# Fitting a minibinder to a glutathione S-transferase domain protein

The surface this minibinder covers is mostly helical, a patch of nonpolar side chains with histidines and charged residues around it. It belongs to a glutathione S-transferase N-terminal domain-containing protein from Hyphomicrobiales, and the binder meets it with two helices and their adjoining loops.

Target sequence, possibly a single domain: MSDTVFKPSVYLLHGCPFCMKLRLFLLEAKLIDQVDILLVKSDSDELRHVKEKLAVYLPKVGFPTVELTPGQYMAESDDIIAWFAEGAGIDIETLPTFQDFASGIFNRHLGLYRENMQLKQQTT

Starting binder: NKLKFDDPEFNRTLEIFMGELESLYDMYSEKFVFEIFKSVVAKFGLSEDELREIFEKLIEEYRQ

Predicted structure:
């Protein structure tokens, strides 16, 4: 009897540049169908429930986060990417879409994302 | 055009981008959303006119 292979659960936040970076990597590396993606919206009840769940396993909840094996969670997009790349024998330097996104628009995207979060805090 | 529809990786890339459109429009100008689109599909070698055409079709479909 072959055992069921655990399918990692990938928790993503809509509009997050780190999460988009991870999704583009998974797609280009041909791993996207080997994970279960849970993509949640900011300011939703689903986000609150996901944060409560992840807080059990992580000292600080952030996105993206992956359940790599049952009960074992990893945060930080670059750590997650490295884990998947190492497990699949992939050299991320050979992935042109990932490299172009990560070295280009990602920094502008992140800057605007952070600015947007600051503006929302100021309008309390 | 025909290459866009015959390439499964391109189609999956468009699908990912389309799934993010609501959030991107909530946070950014359409001009910057277009810049993100261009970066996401950069490796597929599309002309500016092709990029605009595809982007407008995605926006039209999203607004449906």
């Amino acid at each position: 009897m072959s055992d069921t292979v655990f399918k990692p659960s990938v928790y993503l936040l809509h509009g997050c540049p780190f999460c988009m970076k991870l999704r583009l990597f998974l797609l280009e590396a041909k791993l996207i169908d080997q994970v279960d993606i849970l993509l949640v919206k900011s300011d939703s009840d689903e986000l609150r429930h996901v944060k409560e769940k992840l807080a059990v396993y992580l000292p600080k909840v952030g996105f993206p986060t992956v359940e790599l094996t049952p009960g074992q969670y990893m945060a930080e997009s670059d750590d997650i990417i490295a884990w998947f790349a190492e497990g699949a024998g992939i050299d991320i330097e050979t992935l042109p879409t990932f490299q172009d996104f990560a070295s280009g628009i990602f920094n502008r995207h992140l800057g605007l994302y952070r600015e947007n979060m600051q503006l929302k805090q100021q309008t309390t | 055009n025909k290459l866009k529809f015959d390439d499964p990786e391109f189609n999956r890339t468009l699908e990912i981008f389309m799934g993010e459109l609501e959030s991107l429009y909530d946070m950014y100008s359409e001009k910057f959303v277009f810049e993100i689109f261009k970066s996401v599909v950069a490796k597929f070698g599309l002309s500016e006119d092709e990029l605009r055409e595809i982007f407008e079709k995605l926006i039209e479909e999203y607004r449906q």

All structures and effects on binding here come from a computer model, not from measurement. Each mutant is made from, and compared with, the current lead, the best design up to that point.

## 1. E20Q and S23Q

The binder's E20 hydrogen-bonds to target H14 and the G15 backbone and forms a salt bridge with target R23, while its S23 rests against H14. What if both first-helix residues become glutamine?

The result is a large predicted loss, and the model cannot place the mutant reliably. Losing the charge opposite R23 may matter, as may extra bulk beside H14.

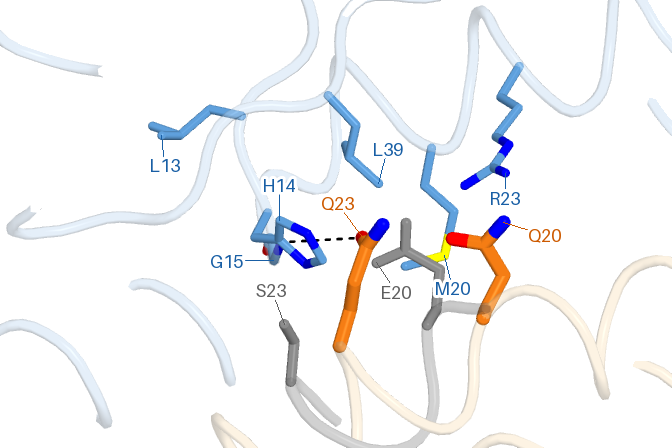
E20Q and S23Q near target H14, G15 and R23, with old side chains gray, new ones orange and target residues blue. The close-ups each come from a single predicted structure, whose polar contacts are dashed; the text goes by what most predictions agree on, which may be fewer bonds.

## 2. E22N and S39D

The binder's E22 pairs with target K41, and its second-helix S39 lies against target I105. How do asparagine and aspartate fare in their places?

This mutant is far less likely to bind, by the model, and has no dependable position. Asparagine cannot keep the salt bridge, and aspartate brings charge to a nonpolar neighbor; either could be responsible.

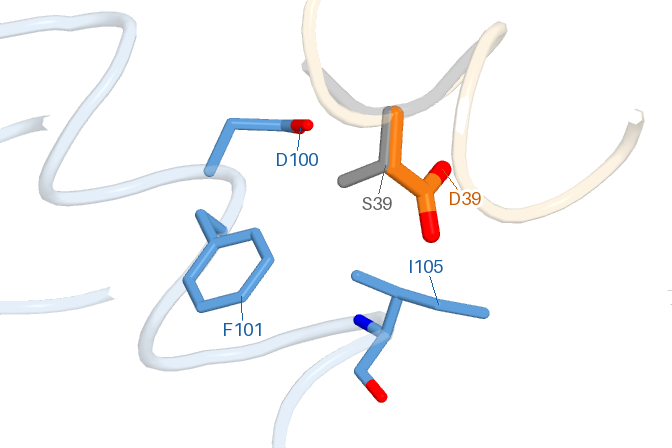
S39D laid onto the earlier pose, near target D100, F101 and I105.

## 3. G19D and I36L

In the first helix, G19 only grazes target H14; in the second, I36 leans on target H109. What happens with aspartate and leucine there?

The pair is computed to be favorable and becomes the current lead. D19 forms a salt bridge with target R23, touches L39 and makes a backbone hydrogen bond to H14, which binder E20 releases. L36 reaches target I105 as well as H109, and binder I16 adds target L24. Both charge pairing and nonpolar fit may contribute.

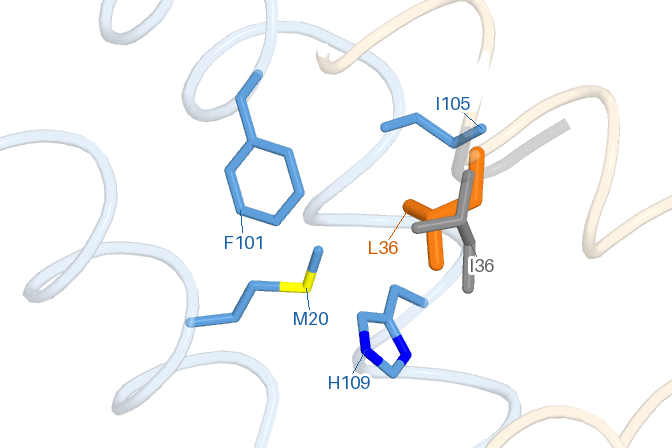
I36L among target M20, F101, I105 and H109.

## 4. I16Q and E22D

The binder's I16 nestles against target R23, L24 and L27, and its E22 pairs with target K41. Can the first turn polar and the second shorten?

A large predicted loss follows, with no trustworthy arrangement of the complex. Glutamine probably suits the leucines poorly, and aspartate may fall short of K41.

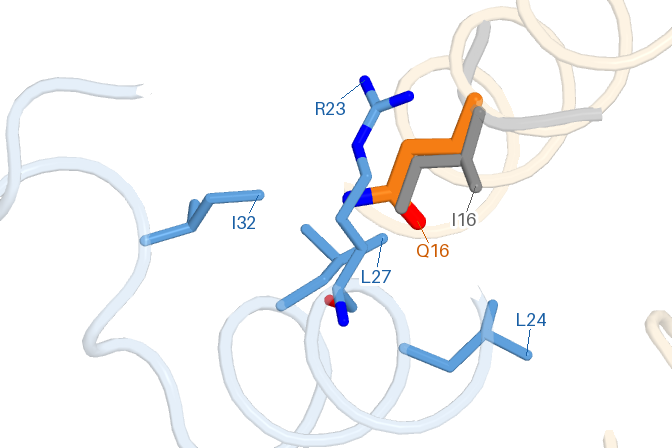
I16Q laid onto the earlier pose, near target R23, L24 and L27.

## 5. D19V and M27F

The binder's D19 engages target H14, R23 and L39, while M27, in the loop between its helices, began against target G15, Y113 and N116. What do valine and phenylalanine bring?

Together they are computed to be strongly unfavorable, leaving the binder's placement uncertain. Valine cannot form the salt bridge to R23, a plausible cost, though this mutant cannot separate the two changes.

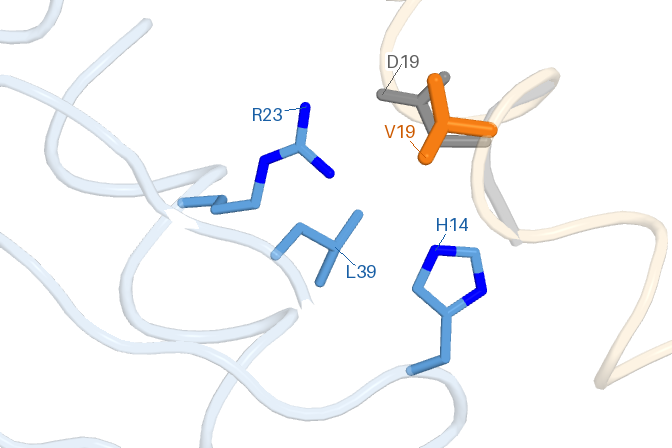
D19V beside target H14, R23 and L39.

## 6. F17A and F32Y

F17 on the first helix hardly reaches target M20, whereas F32 on the second sits among target I105, R108, H109 and L112. What if one ring goes and the other gains a hydroxyl?

The model finds binding much less likely and offers no reliable complex. The hydroxyl may be hard to bury, or F17 may support the binder's own fold.

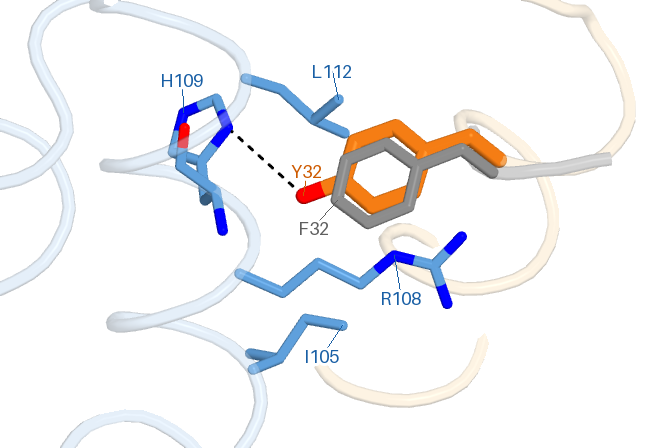
F32Y among target I105, R108, H109 and L112.

## 7. S23V and V40I

The binder's S23 now just brushes target H14 and G15, and its second-helix V40 touches target L24 and F101. How does a little more hydrocarbon at each site fare?

It yields a predicted gain, and both changes are carried forward. V23 settles against H14 and G15, while I40 keeps valine's partners and binder L36 leaves target H109. The closer fit of V23 is a possible explanation, although I40 may contribute.

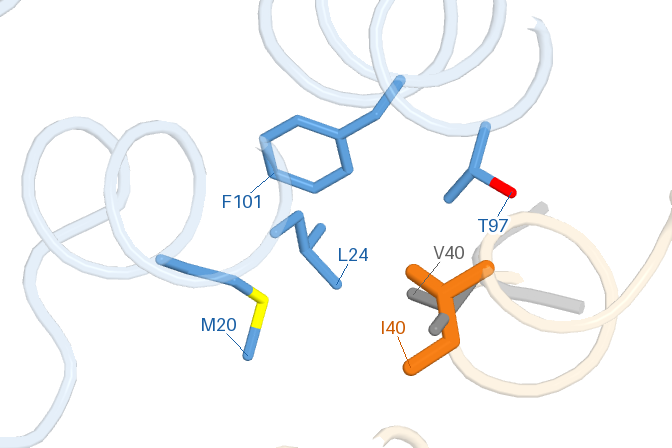
V40I near target M20, L24, T97 and F101.

## 8. T13R and F32E

The first helix's T13 scarcely meets target L27, while binder F32 lies among target I105, R108, H109 and L112. What if both become charged?

The predicted loss is large. R13 lies along target L27 and hydrogen-bonds to T97, but E32 only skims H109 and L112. Losing the ring's broad nonpolar contact probably outweighs anything arginine adds.

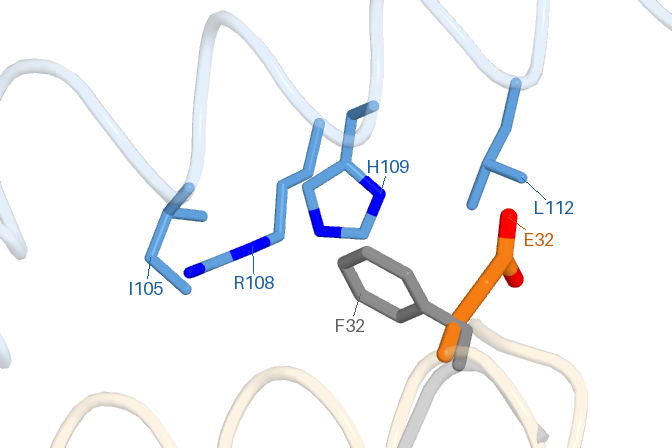
F32E beside target I105, R108, H109 and L112.

## 9. D19N and I40N

The binder's D19 pairs with target R23 and touches L39, and its I40 meets target L24 and F101. Can asparagine stand in for both?

By the model, this mutant is far less likely to bind, and its position is unresolved. The amide lacks aspartate's charge and isoleucine's oily surface, so both sites may suffer.

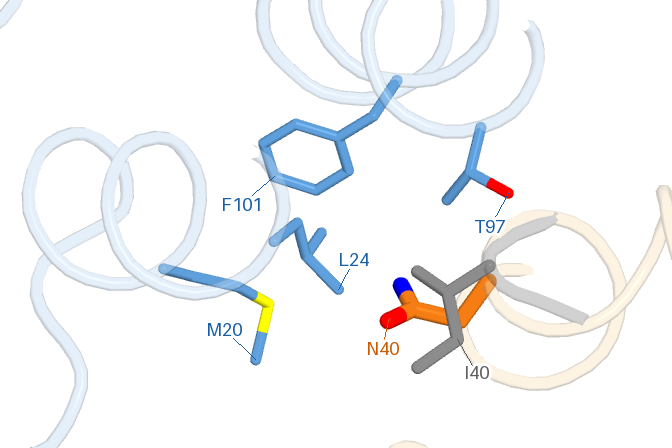
I40N laid onto the earlier pose, near target L24 and F101.

## 10. V23R and E35W

The binder's V23 rests on target H14 and G15, and its second-helix E35 lightly touches target I105. What comes of two larger side chains?

They are computed to be unfavorable. The arginine keeps valine's contacts but approaches the target's positive K120, and tryptophan merely grazes target R108. Binder L36 and I40 lose target F101 and L24 respectively. Repulsion and disturbed packing may outweigh a new salt bridge from binder D26 to K120.

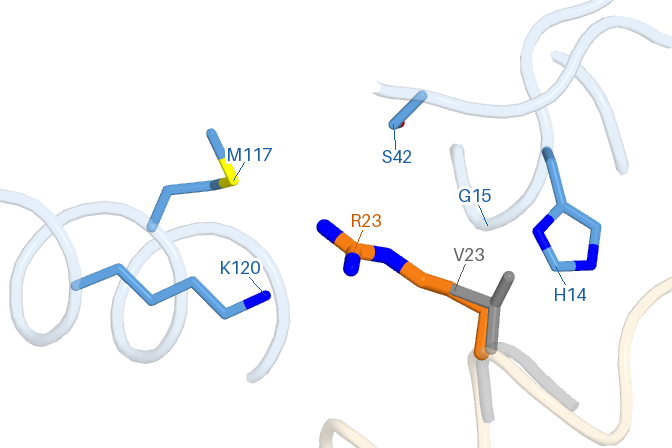
V23R near target H14, G15 and K120.

## 11. D19A and Y28W

The binder's D19 holds target R23, while its loop residue Y28 touches target L112 and hydrogen-bonds to H109 and the Y113 backbone. How do alanine and tryptophan compare?

They bring a large predicted loss, with no clear binding arrangement. Alanine gives up the salt bridge, and tryptophan trades the hydroxyl for a wider ring; either might explain it.

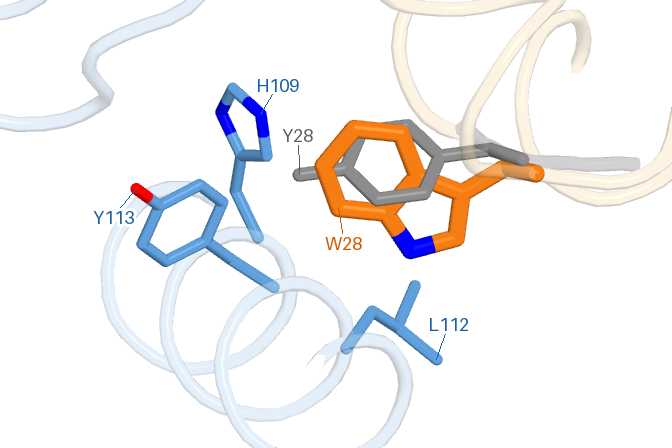
Y28W beside target H109, L112 and Y113.

## 12. M27F and A42S

The binder's M27 lies on target Y113 and N116, and A42, just past its second helix, has no consistent partner. What if they become phenylalanine and serine?

The mutant is more likely to bind, by the model, and takes over as the current lead. S42 hydrogen-bonds to target D100, while F27 only brushes N116. Binder E22 and L24 gain target H14 and H109 respectively, though Y28 loses hydrogen bonds, so the contacts give no simple explanation. Since F27 is tolerated here, D19V looks the likelier cause of mutant 5's loss.

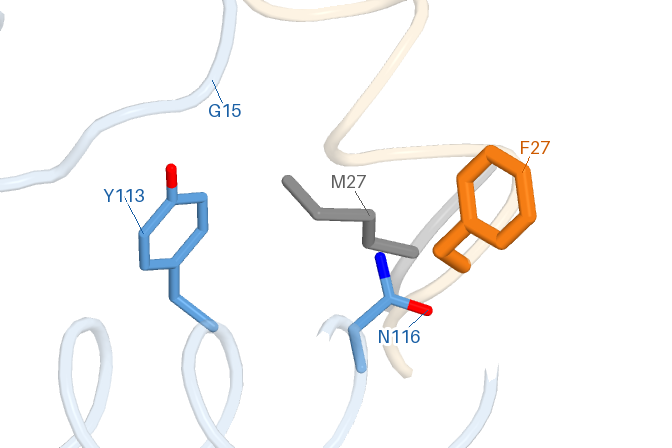
M27F near target G15, Y113 and N116.

## 13. L36N and S39V

On the second helix, L36 contacts target M20, F101 and I105, and S39 also touches I105. What if the nonpolar site turns polar and the polar site nonpolar?

The exchange is computed to be highly unfavorable. N36 keeps I105 and hydrogen-bonds to target H109 but loses M20 and F101, while V39 adds target D100 and F101. The new contacts apparently cannot replace a leucine in this oily patch.

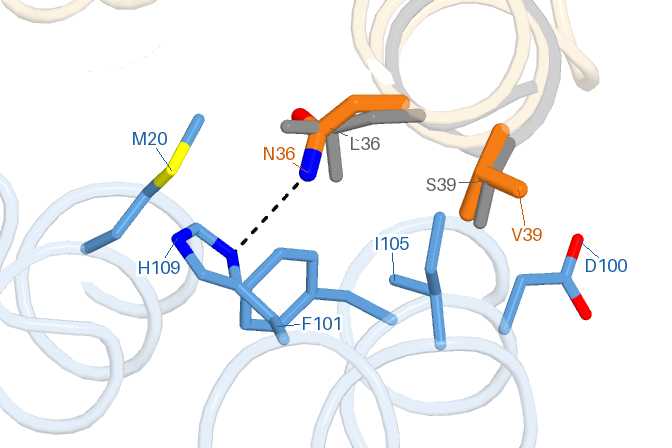
L36N and S39V among target M20, D100, F101, I105 and H109.

## 14. T13R and E35D

The binder's T13 has only a glancing contact with target L27, as does its E35 with target I105 and R108. How do arginine and a shorter acid fare?

This is a predicted gain, and both join the current lead. R13 stretches along target L27 and T97, hydrogen-bonding to the latter, and D35 forms a salt bridge with R108, although binder K31 now sits near that positive charge. Either change may help, and the result points to F32E as the problem in mutant 8.

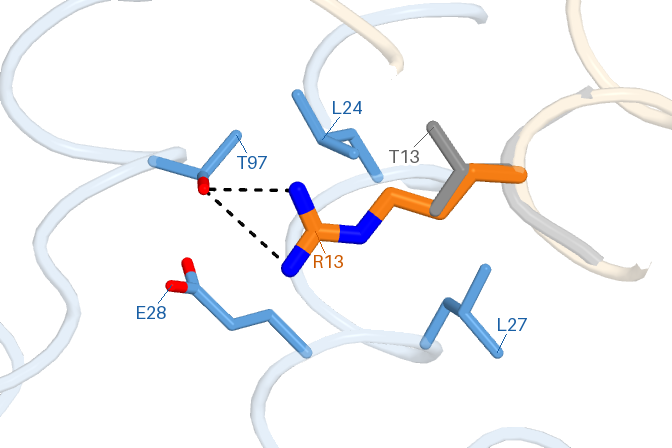
T13R near target L24, L27, E28 and T97.

## 15. D19V and D35E

The binder's D19 and D35 pair with target R23 and R108 respectively. What happens when the first becomes valine and the second lengthens?

Binding becomes much less likely, by the model. The binder shifts: V19 meets target L27, and binder R12 loses its salt bridge to target D33. E35 still pairs with R108, which suggests that the missing acid at 19 is the main cost.

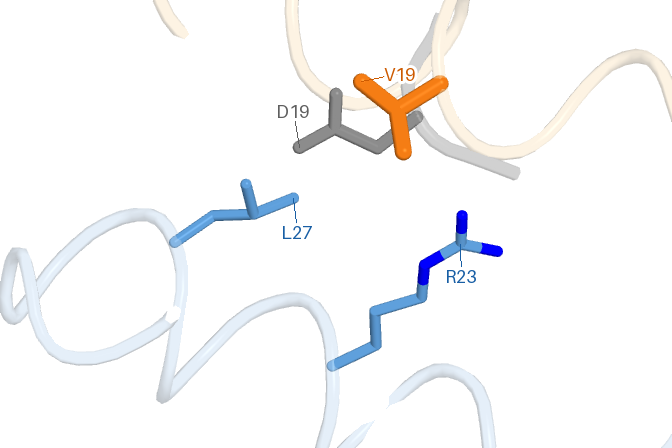
D19V near target R23 and L27, with the old binder laid onto the new pose.

## 16. R12K and R13K

Both first-helix arginines lie on target L27, with R12 pairing with target D33 and R13 hydrogen-bonding to target T97. Does lysine serve equally well?

Despite the conserved charge, the predicted loss is large. The lysines still touch L27, but their links to D33 and T97 are absent. Arginine's reach and broad hydrogen-bonding tip seem to matter at one or both sites.

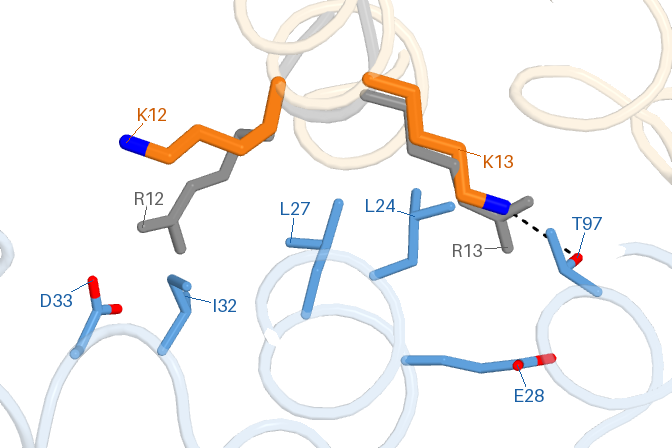
R12K and R13K near target L27, D33 and T97.

## 17. E15F and F27Y

The first helix's E15 makes only faint contact with target R23, and binder F27 with target N116. What do phenylalanine and tyrosine do at these margins?

The pair is computed to be very unfavorable. F15 finds no lasting partner, Y27 touches target K120, and binder I40, S42 and K43 lose target F101, T97 and P96 respectively. Removing an acid near R23 may hurt, but the contacts do not clearly explain so large an effect.

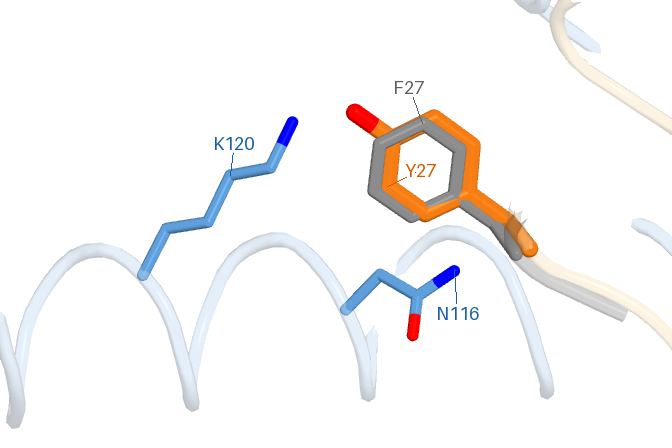
F27Y beside target N116 and K120.

## What the target wants

The best design is mutant 14, far more likely to bind than the start, by the model. It carries T13R, G19D, S23V, M27F, E35D, I36L, V40I and A42S.

Final binder: NKLKFDDPEFNRRLEIFMDELEVLYDFYSEKFVFDLFKSIVSKFGLSEDELREIFEKLIEEYRQ

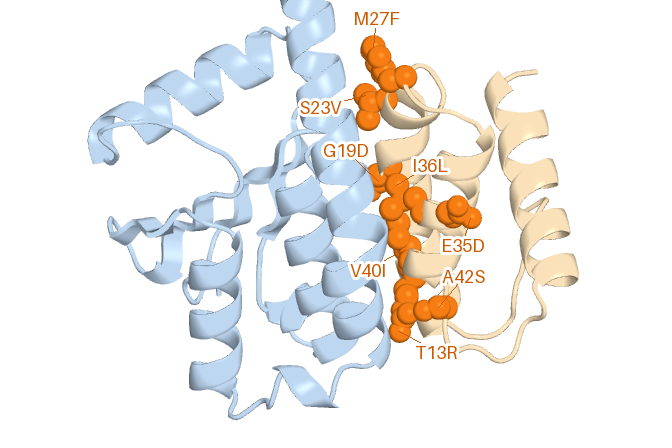
The final complex, with the target pale blue, the binder pale orange and side chains that differ from the start as orange spheres.

The predictions favor a nonpolar center: binder I16 against target L24 and L27, L36 against M20, F101 and I105, I40 against F101, and F32 among I105, R108, H109 and L112. A compact valine at binder position 23 suits target H14, and Y28 covers target L112.

Around that center, they favor matched polar partners. Binder acids at 19, 22 and 35 meet target R23, K41 and R108, arginines at 12 and 13 reach target D33 and T97, and binder E20 and S42 hydrogen-bond to the target's G15 backbone and T97.

Predicted losses accompany removing the acid at binder position 19, putting polar groups at 16, 32, 36 or 40, placing long side chains at 23, and swapping both arginines for lysine. Because the changes came in pairs, each single-position preference remains an inference, with aspartate at 19 the most consistently supported.